Side-chain swaps in a nanobody modelled against ribosomal protein uS10

The target was small ribosomal subunit protein uS10: MPKIRIKLRGFDHKTLDASAQKIVEAARRSGAQVSGPIPLPTRVRRFTVIRGPFKHKDSREHFELRTHNRLVDIINPNRKTIEQLMTLDLPTGVEIEIKTVGGGR

The starting nanobody, numbered sequentially along its chain, was: EVKLVESGGGLVQPGGSLRLSCAASGSFSSILRTGWYRQTPGKQRDLVADILINGGTKYGDSVKGRFTISRDNTKNTVYLQMNSLKPEDTAVYYCYGVGLGGLYYWGQGTQVTVSS

Predicted starting complex, target first:
């Protein structure tokens, strides 16, 4: 079964989930079957910033940068499905990667 | 960013054939639709052909039956086989791609000239 696999990445999980929902709804309106959105592991990067001229533990600040991931599969898409995806209004800050899976069937 | 690079244009006699190629370079993000428009000086840009990520094709009326669009997913390349070329086909051919959310990508264009 041919399918389009869409990976969404972003720092704002609310924006990311809203974008994933828009994709799901557009695909379903065209009559395509949809799997997901599936949350993938969140990538967390941690770093410490020392404020001021002092390198003392009490003056340290700890920061996290969280990259959220979602997966949506659109099964057996037709022309209408693909054209609906082209018309979506998606916010900035959501990185999209699209692949075909199960090709040609 | 995705870059599209056309090749295969040139000078050809009426009735001849050319094959245009459009390759995506760099780190490839999947394009939902790709194809060609052509631009004749002083005229509106014409749709020549497109092909969807699922393999579906569409052709402009003036080229239907003479041109064939195809793609090779392993090479991230789209081809336009142009047969039975006419002087009216003379134009700059632009490859284009459309991604999710309507992002458009354009190539630089390749000149096709059909003349005796």
């Amino acid at each position: 079964m041919p399918k389009i696999r869409i990976k969404l990445r972003g720092f704002d999980h609310k924006t990311l989930d809203a974008s994933a929902q828009k994709i799901v709804e557009a695909a379903r309106r065209s009559g395509a079957q949809v799997s997901g959105p599936i949350p993938l592991p969140t990538r967390v990067r941690r770093f410490t910033v020392i404020r001021g001229p002092f390198k003392h533990k009490d003056s340290r600040e700890h920061f996290e940068l969280r990259t959220h991931n979602r997966l949506v599969d659109i099964i057996n898409p037709n022309r209408k499905t693909i054209e609906q995806l082209m018309t979506l209004d998606l916010p900035t800050g959501v990185e999209i990667e699209i692949k075909t899976v199960g090709g040609g069937r | 960013e995705v870059k599209l690079v056309e090749s295969g244009g040139g000078l050809v006699q009426p009735g001849g054939s050319l094959r245009l190629s459009c390759a995506a370079s760099g780190s490839f993000s999947s394009i939902l639709r790709t194809g060609w428009y052509r631009q004749t000086p002083g005229k509106q840009r014409d749709l020549v052909a497109d092909i969807l990520i699922n393999g579906g094709t569409k052709y402009g009326d003036s080229v239907k039956g003479r041109f064939t669009i195809s793609r090779d997913n392993t090479k991230n390349t789209v081809y336009l086989q142009m047969n039975s070329l006419k002087p009216e086909d003379t134009a700059v051919y632009y490859c284009y791609g459309v991604g999710l959310g309507g992002l458009y990508y354009w190539g630089q264009g390749t000149q096709v000239t059909v003349s005796s």

Nothing was measured in the lab, so every structure and every effect on binding described here is a computational prediction.

The first variant, Ser30Ile/Leu52Thr/Asn54Asp/Gly102Asn, brought a predicted decrease in binding. It could not be placed reliably on the target. In the parent, CDR2 residues Leu52 and Asn54 both rested on target Ile82, and Asn54 hydrogen-bonded to the backbone of target Pro77. A shorter threonine and a charged aspartate may have suited that patch poorly, but no swap was tested alone.

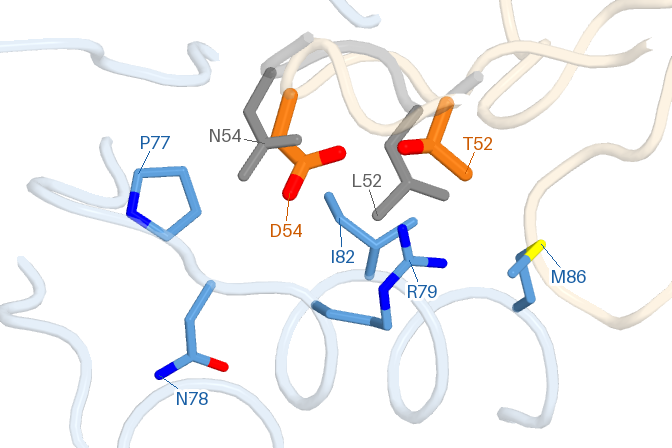
Asn54Asp and Leu52Thr near target Pro77, Arg79 and Ile82, with old side chains gray, new ones orange and target residues blue. Each close-up shows one of several predicted models, with close polar atoms joined by dashes; the discussion ignores those that don't recur across predictions.

For Phe28Tyr/Leu100Ile the computed outlook was positive, and it became the parent. Position 28 in CDR1 made no lasting contact either way. In CDR3, Leu100 had lain among target Ile6, Ile23, Leu90, Ile96 and Ile98, and isoleucine kept only Ile6, Ile96 and Ile98. Around target Arg79, a salt bridge from binder Asp50 disappeared, as did a potentially repulsive approach by binder Arg33. These contacts offered no clear explanation for the gain.

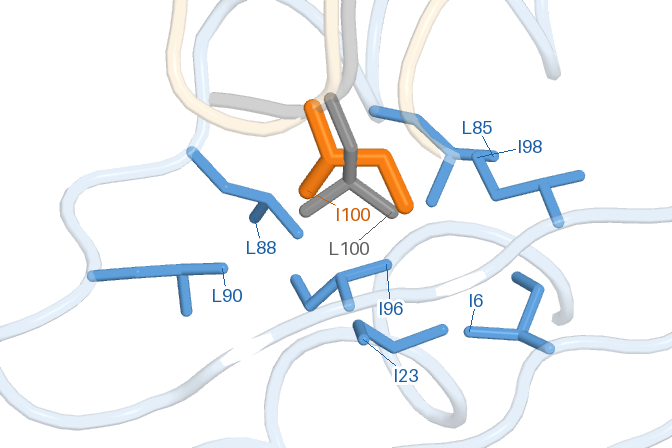
Leu100Ile among target Ile6, Ile23, Leu90, Ile96 and Ile98.

Leu52Gln/Asn54Ser was predicted to bind far less tightly than the parent. No convincing complex emerged. Glutamine put a polar amide where leucine had covered target Arg79 and Ile82, and serine may have been too short to reach the backbone of target Pro77.

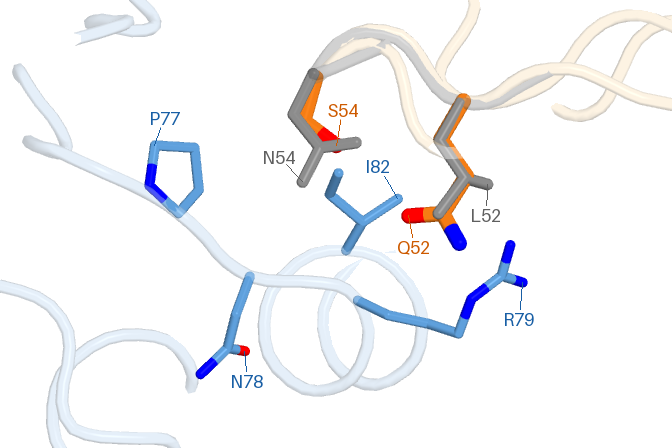
Leu52Gln and Asn54Ser, laid onto the parent's pose, beside target Pro77, Arg79 and Ile82.

Leu32Ile/Gly102Tyr was modelled as a much weaker binder, again without a dependable placement. Leu32 in CDR1 had sat against target Ile82, Leu85, Met86 and Ile98, while Gly102 in CDR3 made a backbone hydrogen bond with target Met86. Isoleucine kept the hydrophobic character, so the bulky tyrosine was the more obvious suspect, though the two effects could not be separated.

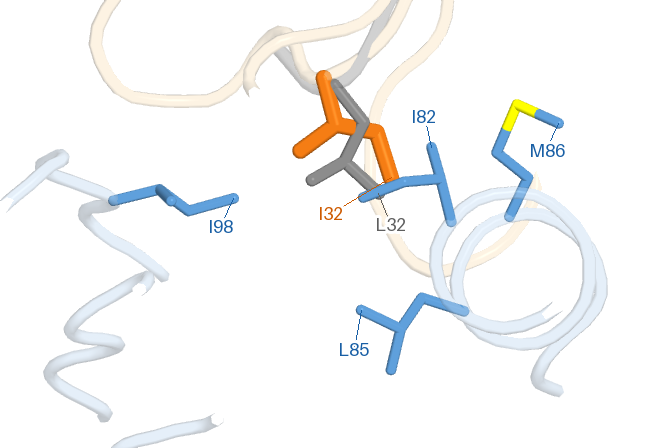
Leu32Ile against target Ile82, Leu85, Met86 and Ile98.

The predicted effect of Ser30Gln/Leu32Ile/Val98Ser/Gly102Asn was positive, and all four swaps were carried forward. Asn102 kept the backbone bond to target Met86, leaned on Thr87 and added a hydrogen bond to the Leu88 backbone. Binder Ile32 gave up target Leu85, Ser98 still touched target Met86, and Gln30 only grazed the surface. Binder Asp50 and Arg33 both re-engaged target Arg79. The asparagine's extra grip plausibly helped, but it had also been in the unsuccessful first variant, so context evidently mattered.

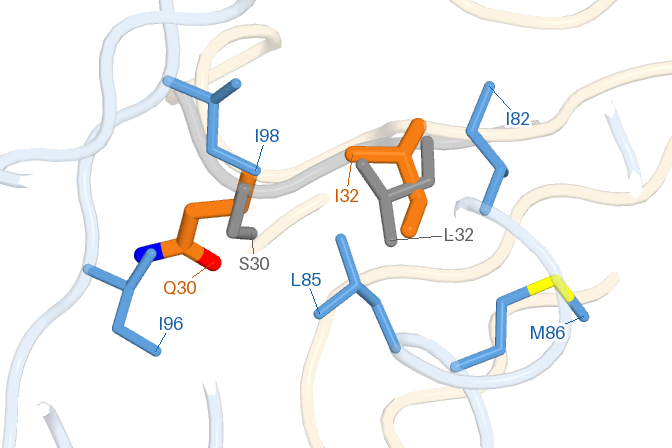
Leu32Ile and Ser30Gln near target Ile82, Met86, Ile96 and Ile98.

Ile32Leu/Arg33Glu probably left the binder holding less tightly, according to the prediction. Leucine regained target Leu85, and glutamate removed the like-charge pairing with target Arg79 while staying against Met86. Both looked sensible on paper, yet no new salt bridge formed, and binder Ile100 lost the contact it had by then made with target Ile23. Removing an apparent repulsion was not enough.

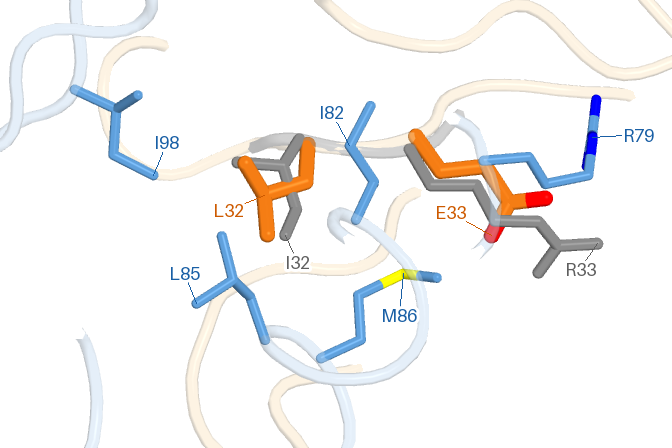
Ile32Leu and Arg33Glu near target Arg79, Leu85 and Met86.

Gln30Ser/Ser98Val/Ile100Leu/Asn102Gly, which restored four starting residues, produced a large computed decrease in binding. Leu100 reached target Leu90 again, but glycine dropped the contacts with target Thr87 and Leu88, and binder Ile53 and Asn54 came off target Ile82. Broader packing at position 100 apparently could not make up for losses on either side.

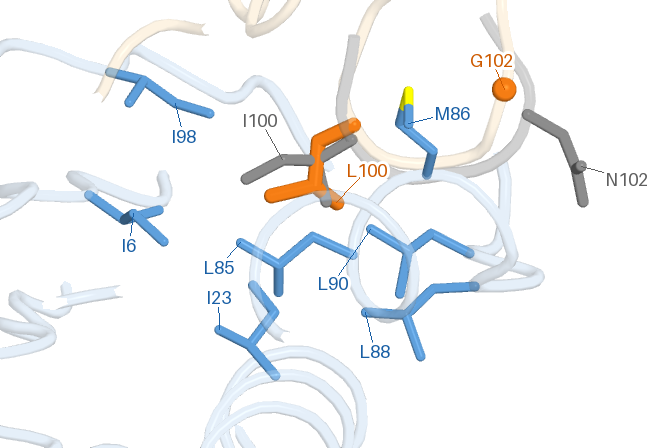
Ile100Leu and Asn102Gly with target Ile6, Ile23, Met86, Leu88 and Leu90.

The modelled outlook for Gly56Tyr/Thr57Gly was negative. These CDR2 positions only brushed target Arg79 before and after, and the tyrosine added just a glancing touch on target Pro77. Meanwhile binder Ile53 and Asn54 lost target Ile82, suggesting that moving the glycine had disturbed the loop that presented them.

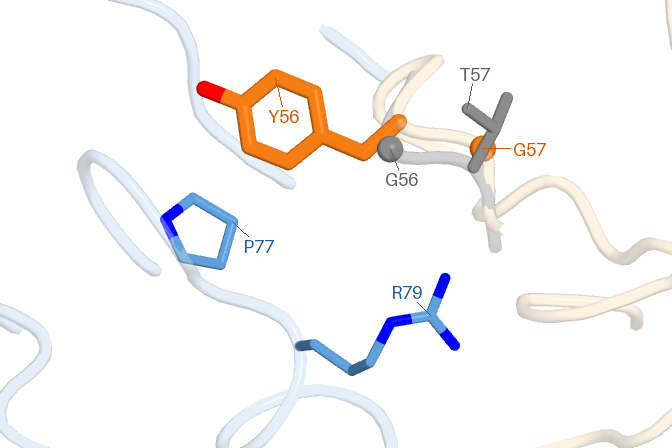
Gly56Tyr and Thr57Gly beside target Pro77 and Arg79.

Asp50Arg/Ile53Val was expected to bind much less tightly than the parent. Arginine replaced the salt bridge to target Arg79 with two positive charges side by side. Valine, one carbon shorter than isoleucine, kept target Ile4, Ile82 and Thr100 but lost Ile98. Either could have hurt, and a new hydrogen bond from binder Tyr28 to target Arg9 did not compensate.

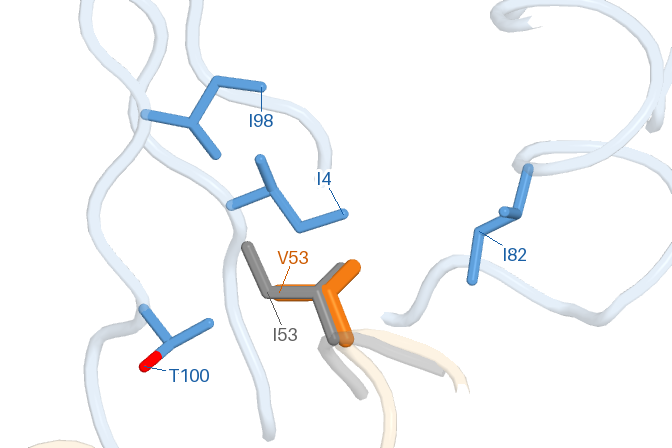
Ile53Val among target Ile4, Ile82, Ile98 and Thr100.

Gln30Phe/Ile32Tyr/Ile100Gly/Asn102Tyr came out as a far weaker binder in the prediction. It had no trustworthy binding position. Glycine removed the side chain that had filled the hydrophobic surface formed by target Ile6, Ile23, Leu85, Ile96 and Ile98, while tyrosines may have crowded either side of target Met86. Both variants carrying Tyr102 thus lacked a reliable complex.

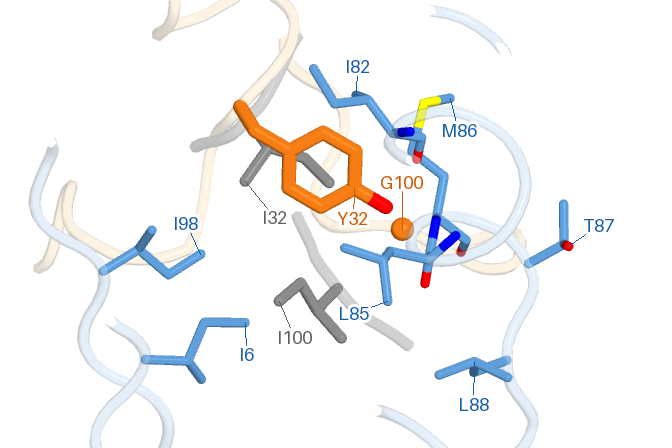
Ile32Tyr and Ile100Gly, laid onto the parent's pose, near target Ile6, Ile82, Leu85, Met86 and Ile98.

The computed effect of Gln30Glu/Ile53Leu was strongly negative. Glutamate skimmed target Ile96 and Ile98 just as glutamine had, though now with a charge beside hydrophobic residues. Leucine held target Ile4 and Thr100 but let go of Ile82 and Ile98. Since leucine and isoleucine are the same size, the position of the branch may have mattered here.

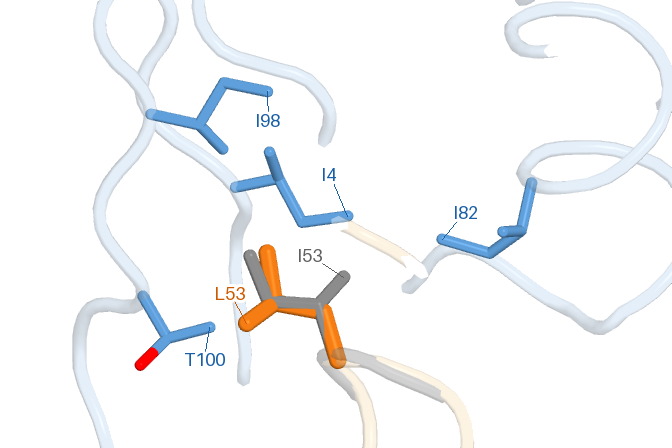
Ile53Leu among target Ile4, Ile82, Ile98 and Thr100.

Gln30Ile/Tyr104His probably left binding about as tight as the parent's, as modelled, and was not kept. Ile30 stayed at the fringe of target Ile96 and Ile98, and histidine lost the tyrosine's faint touch on target Met86 and Thr87. Binder Asn102 also lost its contacts with target Thr87 and Leu88 at no evident cost, which argued against crediting those alone for the earlier gain.

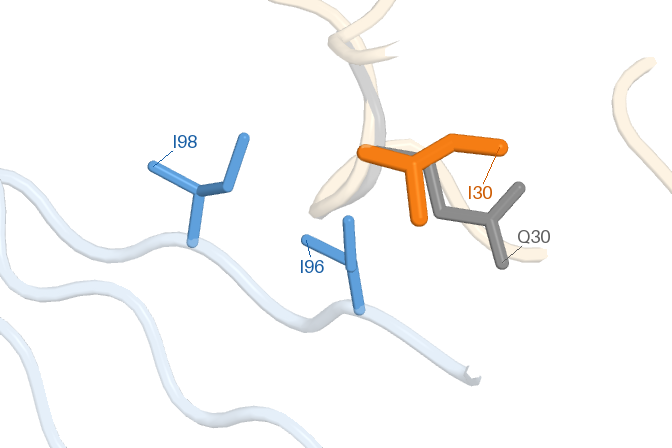
Gln30Ile beside target Ile96 and Ile98.

With Leu52Tyr/Gly101Leu, predicted binding fell sharply. The model found no settled arrangement for the pair of proteins. Gly101 had made a backbone hydrogen bond with target Leu85, a close approach that may leave little room for a side chain. Tyrosine also added bulk over target Arg79 and Ile82, so the cause remained open.

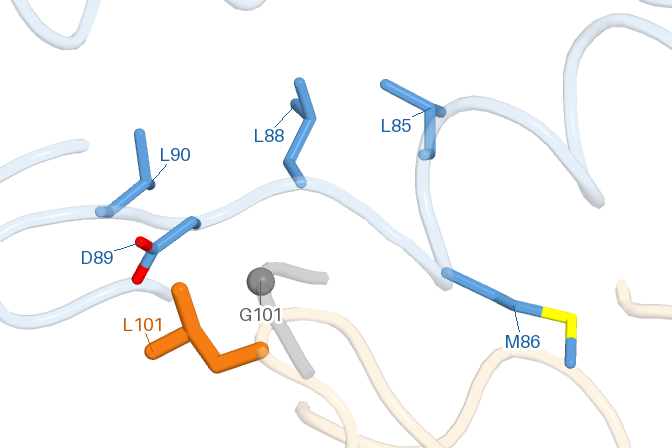
Gly101Leu near target Leu85, Met86, Leu88 and Leu90.

The computed outlook for Ile32Leu/Gly101Lys was strongly negative. Leu32 picked up target Leu85, and the lysine lay on target Leu90 and hydrogen-bonded to the Val94 backbone. However, the backbone bond from position 101 to target Leu85 was gone, binder Ser98 left target Met86, and binder Ile100 lost target Ile6 and Ile23. The lysine seemed to have found its new partners by unseating CDR3.

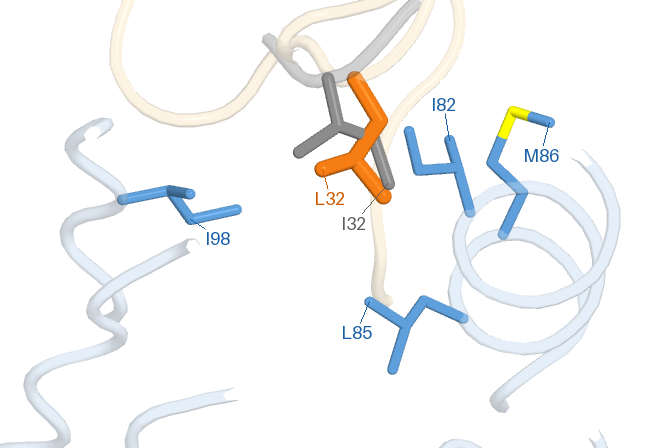
Ile32Leu against target Ile82, Leu85, Met86 and Ile98.

Ser29Phe/Leu52Phe/Ser98Leu/Asn102Gln was predicted to bind less tightly than the parent. Phe29 preserved a backbone hydrogen bond with target Ile98, and Phe52 and binder Leu98 kept their predecessors' partners. The longer Gln102 even bonded to the backbones of both target Thr87 and Leu88. The visible loss was binder Asp50's salt bridge to target Arg79, perhaps disturbed by the nearby ring at position 52.

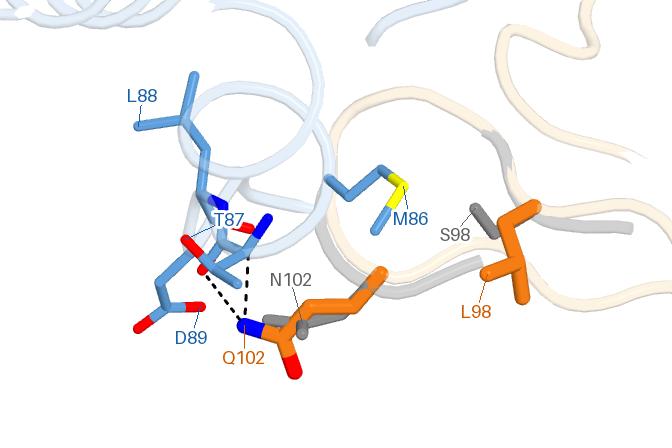
Asn102Gln and Ser98Leu along target Met86, Thr87 and Leu88.

Ile32Asn/Gly99Thr/Gly101Arg/Asn102Asp was modelled as a much weaker binder than the parent. It could not be positioned with any confidence. Asparagine put a polar group against hydrophobic target Ile82, Met86 and Ile98, and both glycines flanking binder Ile100 acquired side chains. Aspartate also lacks asparagine's side-chain hydrogen-bond donor. Any of these could have contributed.

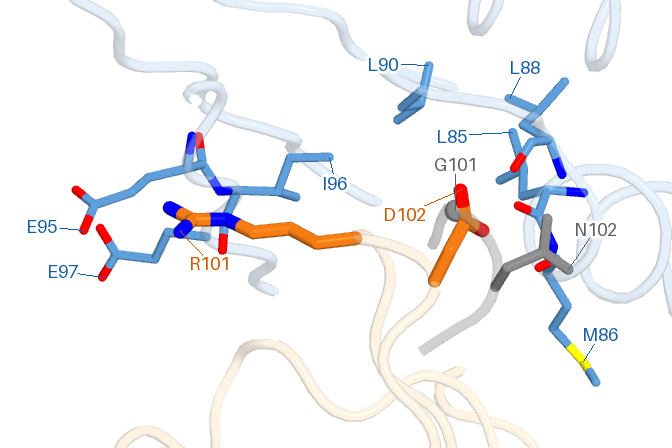
Asn102Asp and Gly101Arg, laid onto the parent's pose, near target Leu85, Met86, Leu88 and Leu90.

The predicted effect of Tyr28Phe/Ile32Leu/Asn54Asp/Ser98Val was strongly negative. Asp54 stayed on target Ile82 but lost the hydrogen bond to the Pro77 backbone, as would be expected if a carboxylate faced a carbonyl. Leu32 traded target Ile82 for Leu85, binder Ile53 lost target Ile4, and the Asp50 salt bridge broke, while positions 28 and 98 showed no change in contacts. Much of the CDR2 grip appeared to have loosened.

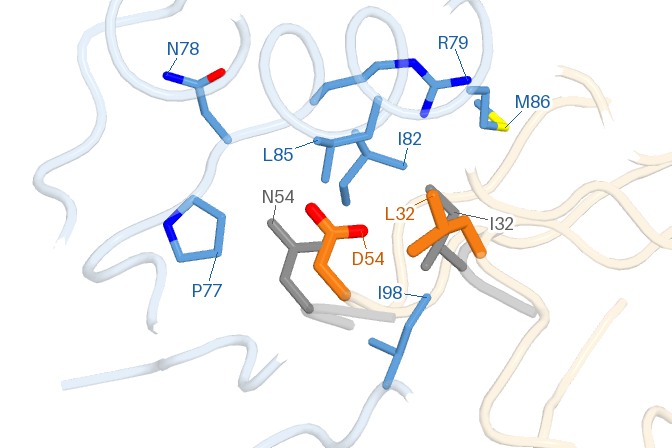
Ile32Leu and Asn54Asp near target Pro77, Arg79, Ile82, Leu85 and Met86.

The best design overall was therefore the fifth variant, carrying Phe28Tyr/Ser30Gln/Leu32Ile/Val98Ser/Leu100Ile/Gly102Asn. It was predicted to bind far better than the starting nanobody, although its modelled interface was only moderately confident.

Its sequence was: EVKLVESGGGLVQPGGSLRLSCAASGSYSQIIRTGWYRQTPGKQRDLVADILINGGTKYGDSVKGRFTISRDNTKNTVYLQMNSLKPEDTAVYYCYGSGIGNLYYWGQGTQVTVSS

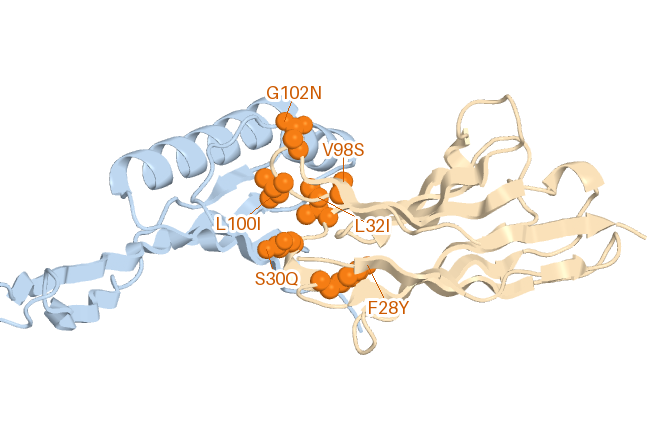
The whole final complex, with the target pale blue, the binder pale orange and side chains that differ from the start as orange spheres.

Because swaps always came in groups, the preferences at single positions are inferences. The predictions favor isoleucines at binder positions 32, 53 and 100, covering the hydrophobic surface where the target's helices (Ile23, Ile82, Leu85, Met86) meet its strands (Ile4, Ile6, Ile96, Ile98). Shape seemed to count, since leucine at 32 or 100 often touched more residues without giving a better design.

Around that core they favor backbone hydrogen bonds from binder residues 29, 101 and 102 to target Ile98, Leu85 and Met86 respectively, with glycine at 101 and a compact, neutral asparagine at 102. In CDR2 they favor Leu52 over target Arg79 and Ile82, Asn54 for the target's Pro77 backbone, and Asp50 opposite Arg79, although one improvement came without that salt bridge. Binder positions 30 and 104 looked more forgiving.

The changes to avoid, on these predictions, are a large side chain at binder position 101, tyrosine at 102, a positive charge at 50, loss of the amide at 54, and polar or shortened replacements for the three isoleucines. New contacts at the rim did not pay when they came with a loss of packing in the core.